The binding site considered here, on 2-amino-4-hydroxy-6-hydroxymethyldihydropteridine pyrophosphokinase from Pseudomonadota, posed a problem of mixed chemistry. Aromatic rings and prolines lay among carboxylates and exposed loop backbone, so a binder had to cover nonpolar surface without stranding polar groups. All structures and binding effects described here were computed, and none was measured.

Target sequence: MSPPQSGYLLGIGSNINPVKNIGSIISLLLDHYPQLTLSRVLKIPPIGMNSQHDFLNVVVFIETNSSEADLKMICNAIEVQLGRDRNDPDRKHKDRPADLDILTKAQFPDDLDRPTNSITDEYFLYPLLEEIAAFLSGNSFSLTQTGVEITSDSLTFGQTATTINRDTGSSNKRII

The starting design was a 71-residue minibinder with three helices: QELSEEELEALMVEFLRLMLGFPPEEGESSASRLFAEFAERHGPIPPERLERQLKKMREHFRQYVRRKLQQ

Predicted starting complex, target first:
């Protein structure tokens, strides 16, 4: 049996330039955490009183010993960085370029059967929570909706659940 | 601008497929069947939580319809 993976589940969303901004969020998280496990990325209709743009959503698992407070500070910093585009013509809308929400502390495979309704009231995240739990536990999962492919820097993700590692790079180029 | 009951049902089915995600299936679906499958899949959902979710879904669906009518 594999040792348990302990960390946090995050709900991540964007409805301003969402392909670009989801890619940016994942890249920025990788600057702080060397490995991320991701669900597929799903497109959903807008949520919120004045929101008019479709969202992209993804669930991320971060295996870490960091405190929730430290993770929250990083998430908030990313939101501020991506939301401070003063030249964005849509600044007046309630749309958000980056939403990072710490859903819960979790460990896998122990949380495979944890009810999704105990994790969040955001029902549109439930399929992504099921997918990531199945992926982290080595189980199959199927879903009607096709994931959205994101390509950002050298990263490609979003069509299926996957694990992404930070490229620590330069040591790989020491060839004699 | 007004929608027929058939048009509203079609929009509700489209909305629920987008929002709730389902395994691949064959055949036609109704909104009530999709919602019943959601409740079975993620249940048991405590009654107070389910009511909150239904209120959110109804408001979200109203926004979805408004967007469709603006197109």
């Amino acid at each position: 049996m594999s040792p348990p993976q302990s960390g946090y589940l995050l709900g991540i969303g964007s409805n301003i330039n969402p392909v670009k901004n989801i890619g940016s969020i994942i890249s920025l998280l990788l600057d702080h955490y060397p490995q991320l496990t991701l669900s597929r990325v799903l497109k959903i209709p807008p949520i919120g009183m004045n929101s008019q743009h479709d969202f992209l959503n993804v669930v991320v698992f971060i295996e870490t010993n960091s405190s929730e407070a430290d993770l929250k500070m990083i998430c908030n910093a990313i939101e501020v960085q991506l939301g401070r585009d003063r030249n964005d013509p849509d600044r007046k809308h309630k749309d958000r370029p980056a939403d990072l929400d710490i859903l819960t502390k979790a460990q896998f495979p122990d949380d495979l059967d944890r009810p999704t309704n105990s994790i969040t009231d955001e029902y549109f995240l439930y399929p992504l929570l099921e997918e990531i739990a199945a992926f982290l536990s080595g189980n199959s999962f199927s879903l009607t909706q096709t994931g959205v492919e994101i390509t950002s820097d050298s990263l490609t993700f979003g069509q299926t659940a996957t694990t992404i590692n930070r490229d620590t790079g330069s040591s790989n180029k020491r060839i004699i | 601008q007004e929608l027929s009951e058939e048009e509203l049902e079609a929009l509700m089915v489209e909305f629920l497929r987008l929002m709730l995600g389902f395994p691949p299936e064959e055949g036609e679906s109704s909104a009530s069947r999709l919602f019943a499958e959601f409740a079975e899949r993620h249940g048991p959902i405590p009654p107070e939580r389910l009511e909150r979710q239904l209120k959110k879904m109804r408001e979200h669906f109203r926004q979805y319809v408004r967007r469709k009518l603006q197109q």

Each mutant was made from the incumbent, the best design so far, and compared with it. Substitutions came in groups, so any reason attached to one of them is an inference.

## Mutant 1: the first and third helices

This mutant combined L18F, K56G, H60N and R67K. The backbone of L18 had hydrogen-bonded to target Q145, and K56 had grazed target D121 and Y123. H60 had engaged target P45, P46, I47 and Y123, while R67 had lain on target P46 and paired with D54.

The complex was predicted to be less tight than the incumbent's. In a shifted pose, F18 gained packing on target L42, I44, P45 and F124, but N60 and K67 held nothing steadily. Their lost polar contacts probably outweighed the gain.

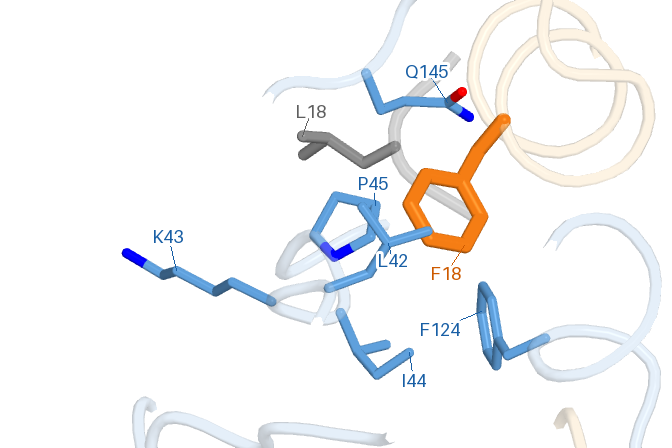
L18F beside target L42, I44, P45, F124 and Q145, with the old side chain gray, the new one orange and target residues blue. Throughout, dashed lines are the polar contacts of just the one model drawn; the text counts only contacts that most of the models share.

## Mutant 2: the end of helix 1

R17F, M19E and L20P altered helix 1, and P44E a loop. M19 had packed against target I44, P45, Y123 and F124, and L20 against Y123. R17 had brushed target Q145, and the P44 backbone had bonded to target N117.

Once these were introduced, the modelled interaction weakened greatly. E44 kept its backbone bond, but the pose moved and E19 and P20 ended up near target T144. A carboxylate probably suited the nonpolar patch poorly, and proline may have distorted the helix.

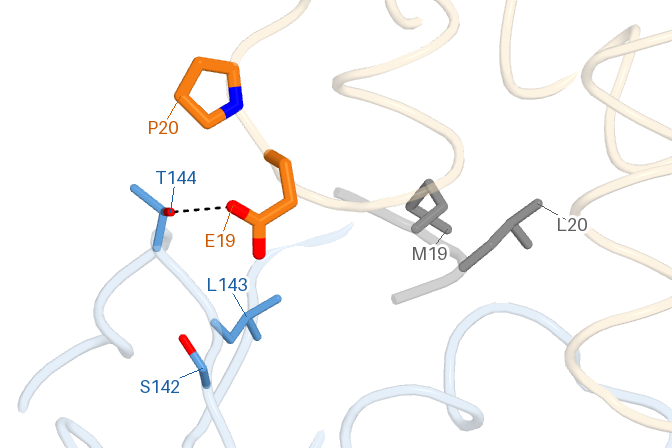
M19E and L20P near target S142, L143 and T144, with the old binder laid onto the new pose.

## Mutant 3: four nonpolar side chains

The substitutions were L18M, F22I, I45Q and Y64K. L18 and F22 had made backbone bonds to target Q145 and T144, while I45 had rested on target N117 and Y64 on target P45.

Together they weakened predicted binding. K64 gained a salt bridge to target D54, but the binder shifted, I22 lost steady contact and Q45 only skimmed target N117. The new ion pair apparently could not compensate.

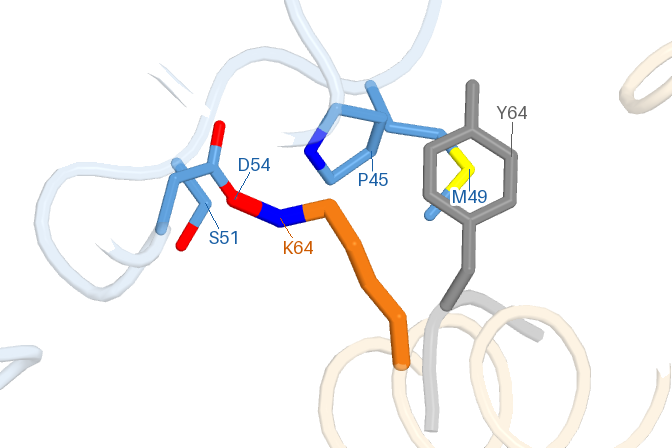
Y64K near target P45 and D54, with the old binder laid onto the new pose.

## Mutant 4: polar replacements

F15D, P24E, K56S and M57Q came together. F15 had lacked steady target contact and K56 had made little, whereas P24 had touched target T144 and M57 target Y123.

The computed effect was strongly unfavorable, and no reliable pose emerged. Q57 may have covered the tyrosine less well, and D15 may have disturbed the binder's own packing.

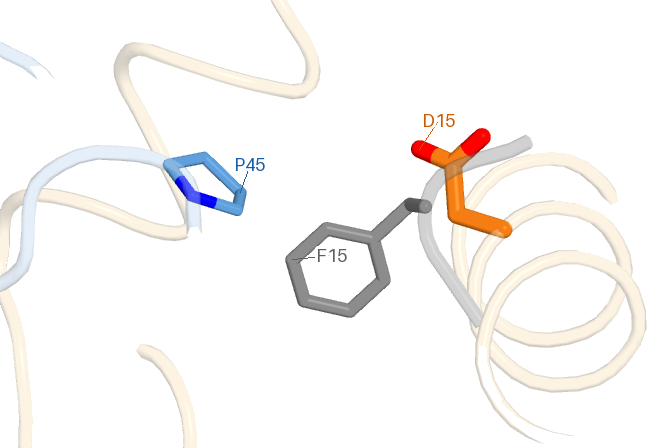
F15D near target P45, with the mutant laid onto the earlier pose.

## Mutant 5: loops and helix 3

F22L, I45N and Y64L replaced residues that had met target T144, N117 and P45, respectively. K56W replaced the lysine bordering target D121 and Y123.

This mutant's predicted binding was far weaker than the incumbent's. Its placement was uncertain, leaving no contacts to explain the loss, though an indole could have crowded the interface.

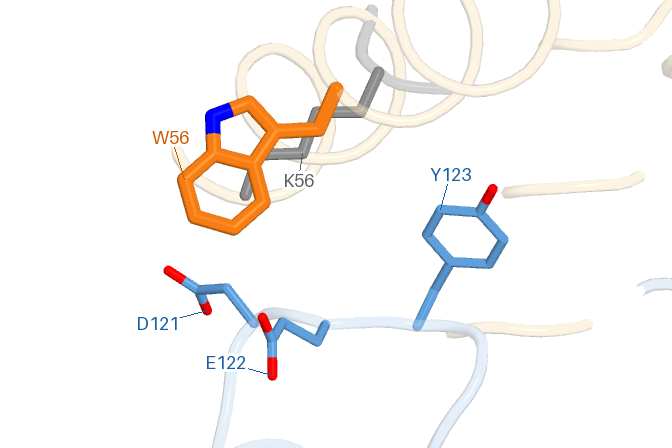
K56W beside target D121, E122 and Y123.

## Mutant 6: relocating arginine

This mutant carried M19R, P24D, R49W and Y64R. M19 had occupied the nonpolar patch, P24 had met target T144, and Y64 target P45. R49 had bonded to the backbone of target N117 and formed a salt bridge with D121.

The complex was expected to be much looser, and could not be modelled with confidence. Putting charge against nonpolar surface while removing it from a carboxylate was a plausible double penalty.

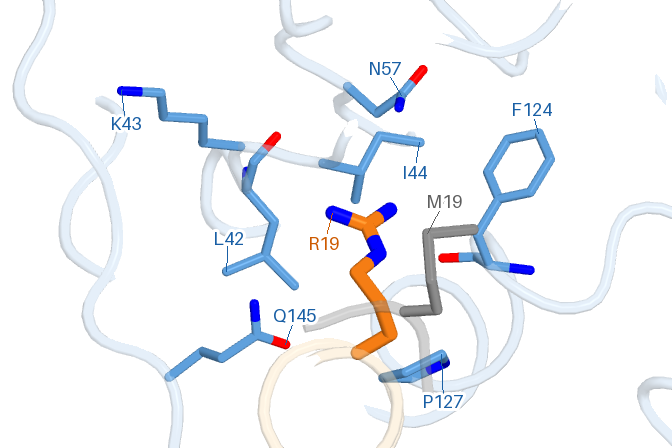
M19R near target I44, F124 and P127, with the mutant laid onto the earlier pose.

## Mutant 7: three hydroxyl groups

P24Y, H42S and Q63S were combined. P24 had lain against target T144, and Q63 had bonded to the backbone of target G48. H42 had hydrogen-bonded to target T116 and N117 and packed on Y126 and E130.

With these in place, the predicted interaction persisted essentially unaltered. Y24 made no steady contact, S63 preserved the bond to target G48, and S42 kept only the backbone bond to target N117. The imidazole therefore seemed dispensable.

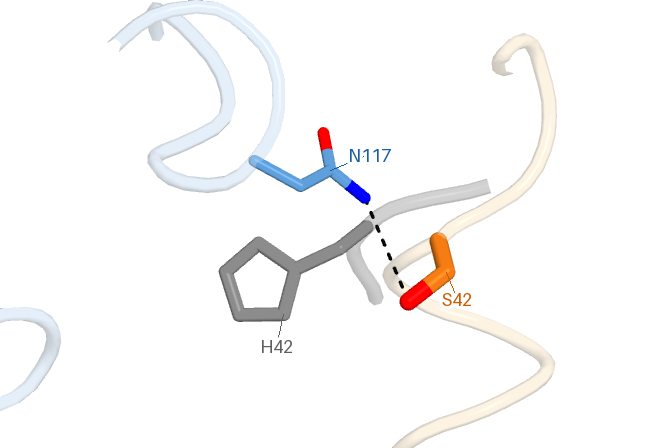
H42S beside target N117, with the old binder laid onto the new pose.

## Mutant 8: three arginines and a leucine

L18G was joined by R41L, R49L and R52W. L18 had bonded to target Q145. R41 had paired with target E130, and both R49 and R52 with target D121.

The set sharply weakened computed binding and left no dependable pose. None of the replacements could form a salt bridge, so the target's carboxylates probably lost their partners.

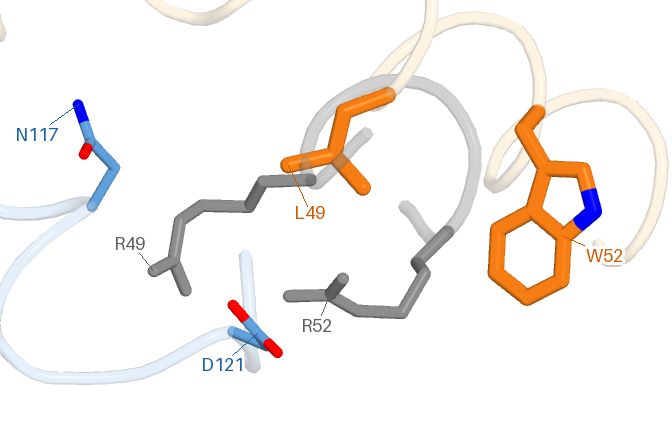
R49L and R52W near target N117 and D121, with the mutant laid onto the earlier pose.

## Mutant 9: one ring for another

H60W accompanied R17T and P24Q. H60 had bonded to the backbone of target P45 and P46 and to Y123, and had packed on I47. R17 had only grazed target Q145, and P24 had touched target T144.

The predicted effect was highly unfavorable, with no trustworthy arrangement. Since asparagine had also accompanied a loss, position 60 may have needed histidine's particular size and hydrogen-bonding geometry.

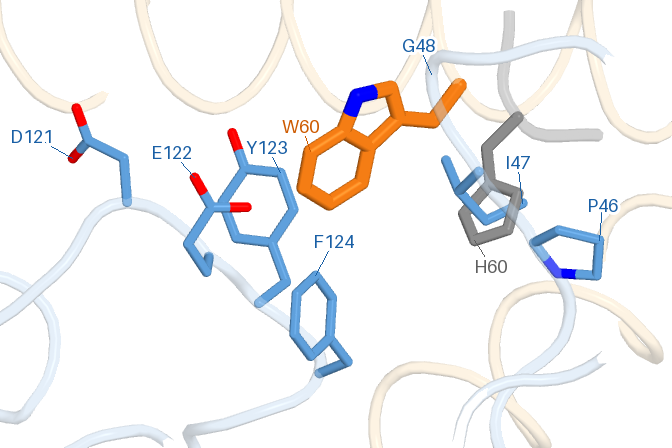
H60W among target P46, I47, G48 and Y123.

## Mutant 10: along helix 3

The substitutions were L20Y, R49V, Q53P and Y64E. L20 had packed on target Y123, and Y64 on target P45. R49 had held target N117 and D121, and Q53 had bonded to target Y126 and the D121 backbone.

Binding was modelled as far weaker, and the pose was unresolved. Proline likely disrupted helix 3, while valine could not replace arginine's charge.

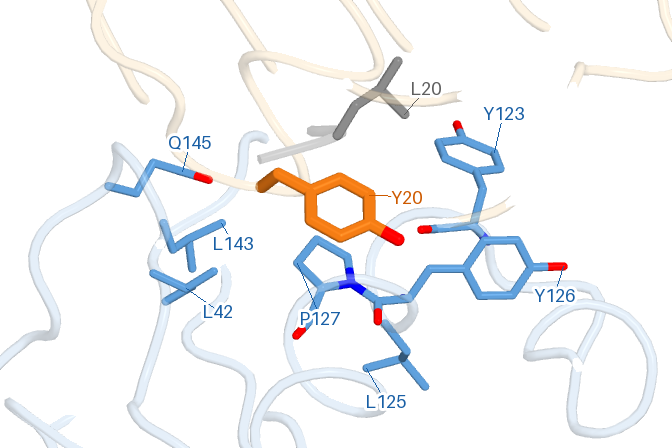
L20Y near target Y123, Y126 and P127, with the mutant laid onto the earlier pose.

## Mutant 11: exchanging leucines

L18F and L20P returned, now with R67L. The two leucines had contacted target Q145 and Y123, and R67 had met target P46 and D54.

The complex was predicted to be much less tight. F18 packed on target P45, and P20 on target L42 and I44. L67 still touched target P46 but lacked the salt bridge. That loss and a proline in helix 1 were both plausible causes.

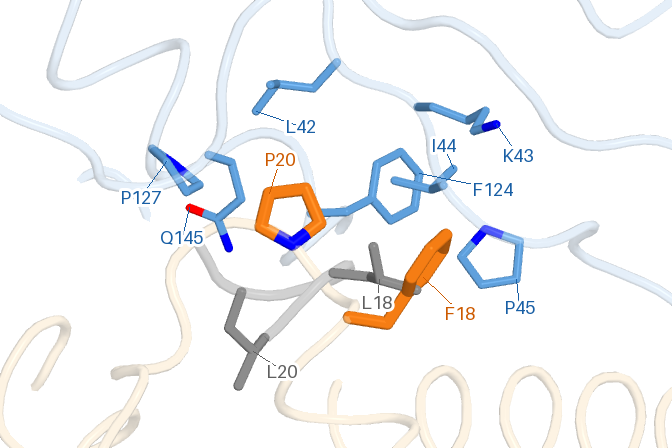
L20P and L18F near target L42, I44, P45 and F124.

## Mutant 12: four long side chains

M19V, R49Y, Q53A and R67H were made together. M19 had covered the nonpolar patch, R49 and R67 had paired with target D121 and D54, and Q53 had bonded to target D121 and Y126.

Once they were made, the computed interaction weakened. V19 reached only target P45 and Y123, and Y49 and A53 offered packing without polar bonds. Binder K56 picked up target D121, but this apparently did not offset the two lost arginine salt bridges.

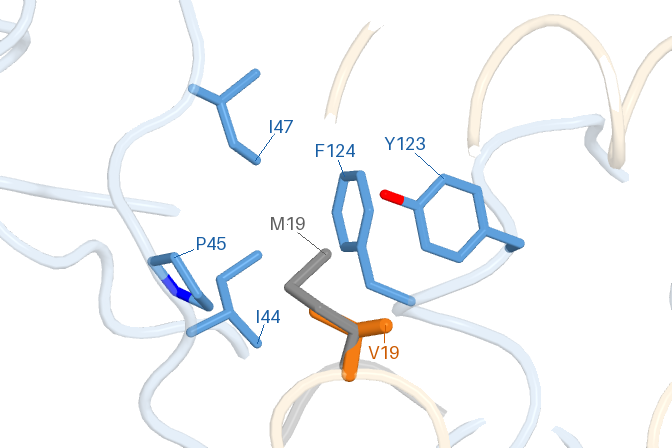
V19, from the M19V substitution, near target I44, P45, Y123 and F124.

## Mutant 13: including a charge reversal

This mutant combined F22L, H42A, M57I and R67E. F22 had bonded to target T144, H42 to target T116 and N117, and R67 to target D54, while M57 had packed on target Y123.

The combination probably weakened predicted binding, though the result was uncertain. A42 kept the backbone bond and I57 the packing, but L22 scarcely reached target T144. E67 lost the salt bridge and may have repelled target D54.

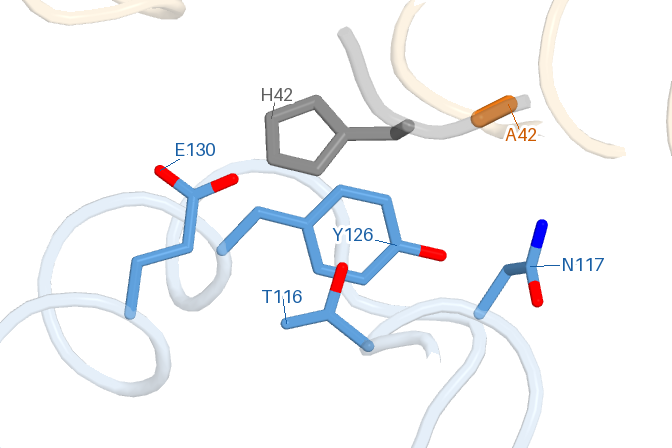
H42A beside target T116, N117, Y126 and E130.

## Mutant 14: the periphery and a glutamine

F15M and P23Y changed residues with little target contact, P23 having just brushed target T144. Q53K replaced the amide bonded to target D121 and Y126.

The modelled effect was severely unfavorable. Without a credible pose the cause remained open, although a second loss involving F15 suggested that it supported the fold.

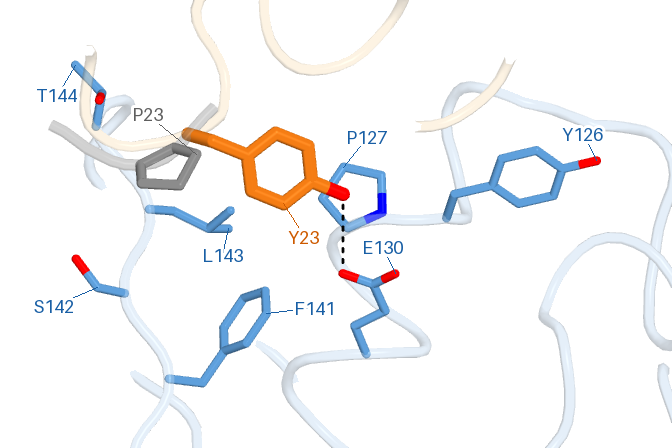
P23Y near target F141, S142, L143 and T144.

## Mutant 15: neighbors in helix 2

R41F and H42K came with M19I and Q53S. R41 and H42 had both contacted target E130, M19 had covered the nonpolar patch, and Q53 had bonded to target D121 and Y126.

Predicted binding was on par with the incumbent's. I19 retained methionine's packing partners, and K42 took over the salt bridge to target E130, suggesting that this charge could come from either position. S53 lost its hydrogen bonds at no evident net cost.

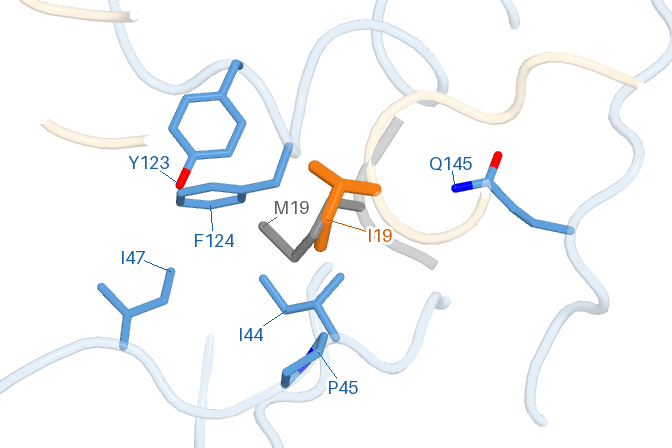
M19I against target I44, P45, Y123 and F124.

## Mutant 16: across the chain

The substitutions were Q1R, P23D, H42A and Q63I. Q1 had made no steady contact, and P23 had grazed target T144. H42 had engaged target T116, N117, Y126 and E130, and Q63 the backbone of target G48.

The complex was predicted to be far tighter, and this mutant became the incumbent. A42 made backbone-to-backbone bonds with target T116 and N117, and binder G43 also bonded to N117. I63 packed on target P45, though binder M19 left I44 and P45. R1 and D23 gained no contacts. Alanine may have let the backbones approach, but its presence in mutant 13 showed that it did not guarantee a gain.

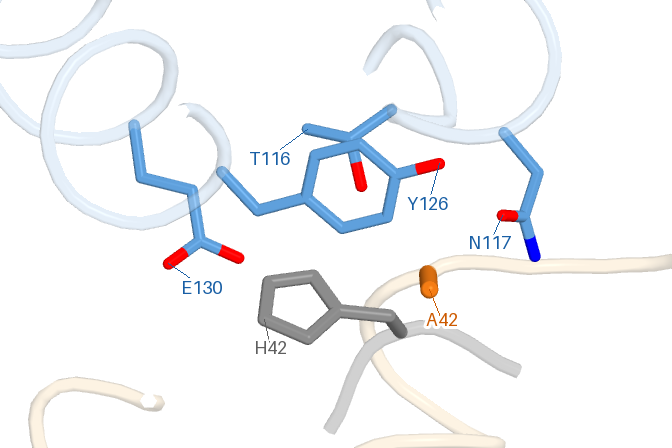
H42A against target T116, N117, Y126 and E130.

## Mutant 17: helix 1 and the loops

L18I, F22Q and I45M were added to the new incumbent. L18 had packed on target Q145, F22 had made a backbone bond to target T144, and I45 had rested on target N117.

With their introduction the modelled interaction strengthened, and all three were carried forward. I18 packed on target P45, M45 stayed on target N117, and Q22 made only slight contact. Binder G21 gained backbone-to-backbone bonds with target T144 and Q145, so a better-seated loop may have explained the gain.

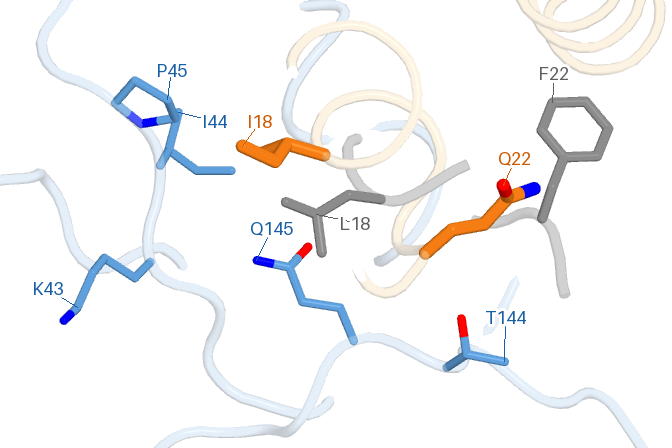
L18I and F22Q near target P45, T144 and Q145.

## Mutant 18: around the target's tyrosines

This mutant carried F38I, Q53L, M57I and I63Q. F38, Q53 and M57 had all packed on target Y123, and F38 and Q53 had also engaged Y126. I63 had by now settled on target M49.

These substitutions greatly weakened predicted binding, and no convincing pose remained. Reshaping three neighbors of one tyrosine probably spoiled the fit.

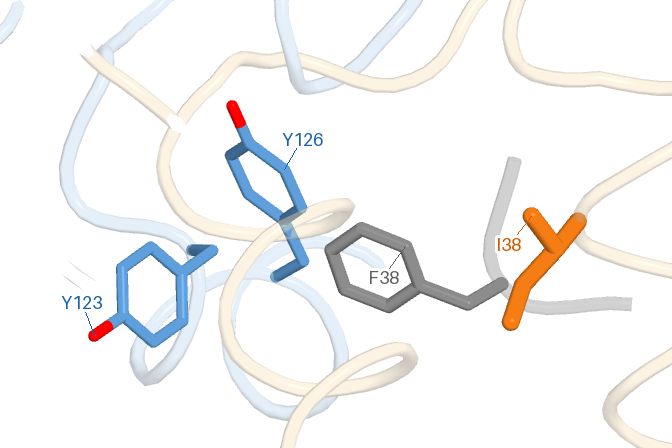
F38I near target Y123 and Y126, with the mutant laid onto the earlier pose.

## What the site asked of a binder

Mutant 17 was the best design overall, carrying Q1R, L18I, F22Q, P23D, H42A, I45M and Q63I. Its interface was confidently modelled, and its predicted binding far exceeded that of the start.

Final sequence: RELSEEELEALMVEFLRIMLGQDPEEGESSASRLFAEFAERAGPMPPERLERQLKKMREHFRIYVRRKLQQ

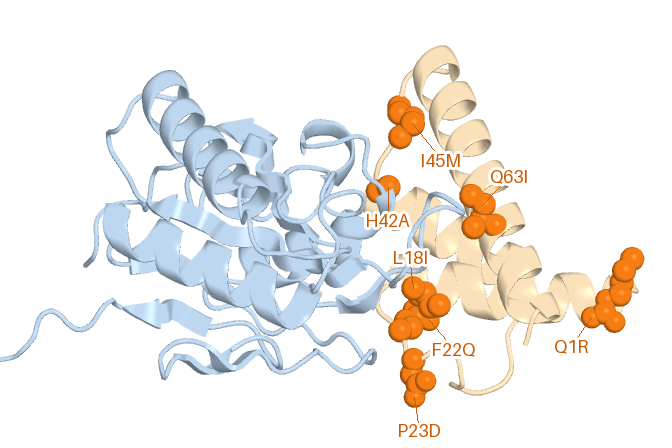
The final complex, with the target pale blue, the binder pale orange and side chains that differ from the start as orange spheres.

The predictions favored a nonpolar center, with binder M19, F38 and M57 against target Y123 and its neighbors F124 and Y126. Isoleucine also served at position 19. Binder I18, I63 and Y64 covered target P45 and M49, and H60 supplied a compact ring able both to pack and to hydrogen-bond.

Around that center, they favored positive charge facing the target's acids: binder R49 at D121, R67 at D54, and R41 or a neighboring lysine at E130. They also favored close backbone pairing, with binder G21 at target T144 and Q145, and a small residue at binder position 42 beside target N117.

With the caution that no substitution was tested alone, the predictions argued against charge at binder position 19, proline within the helices, and replacing F15, R49, H60, Y64 or R67.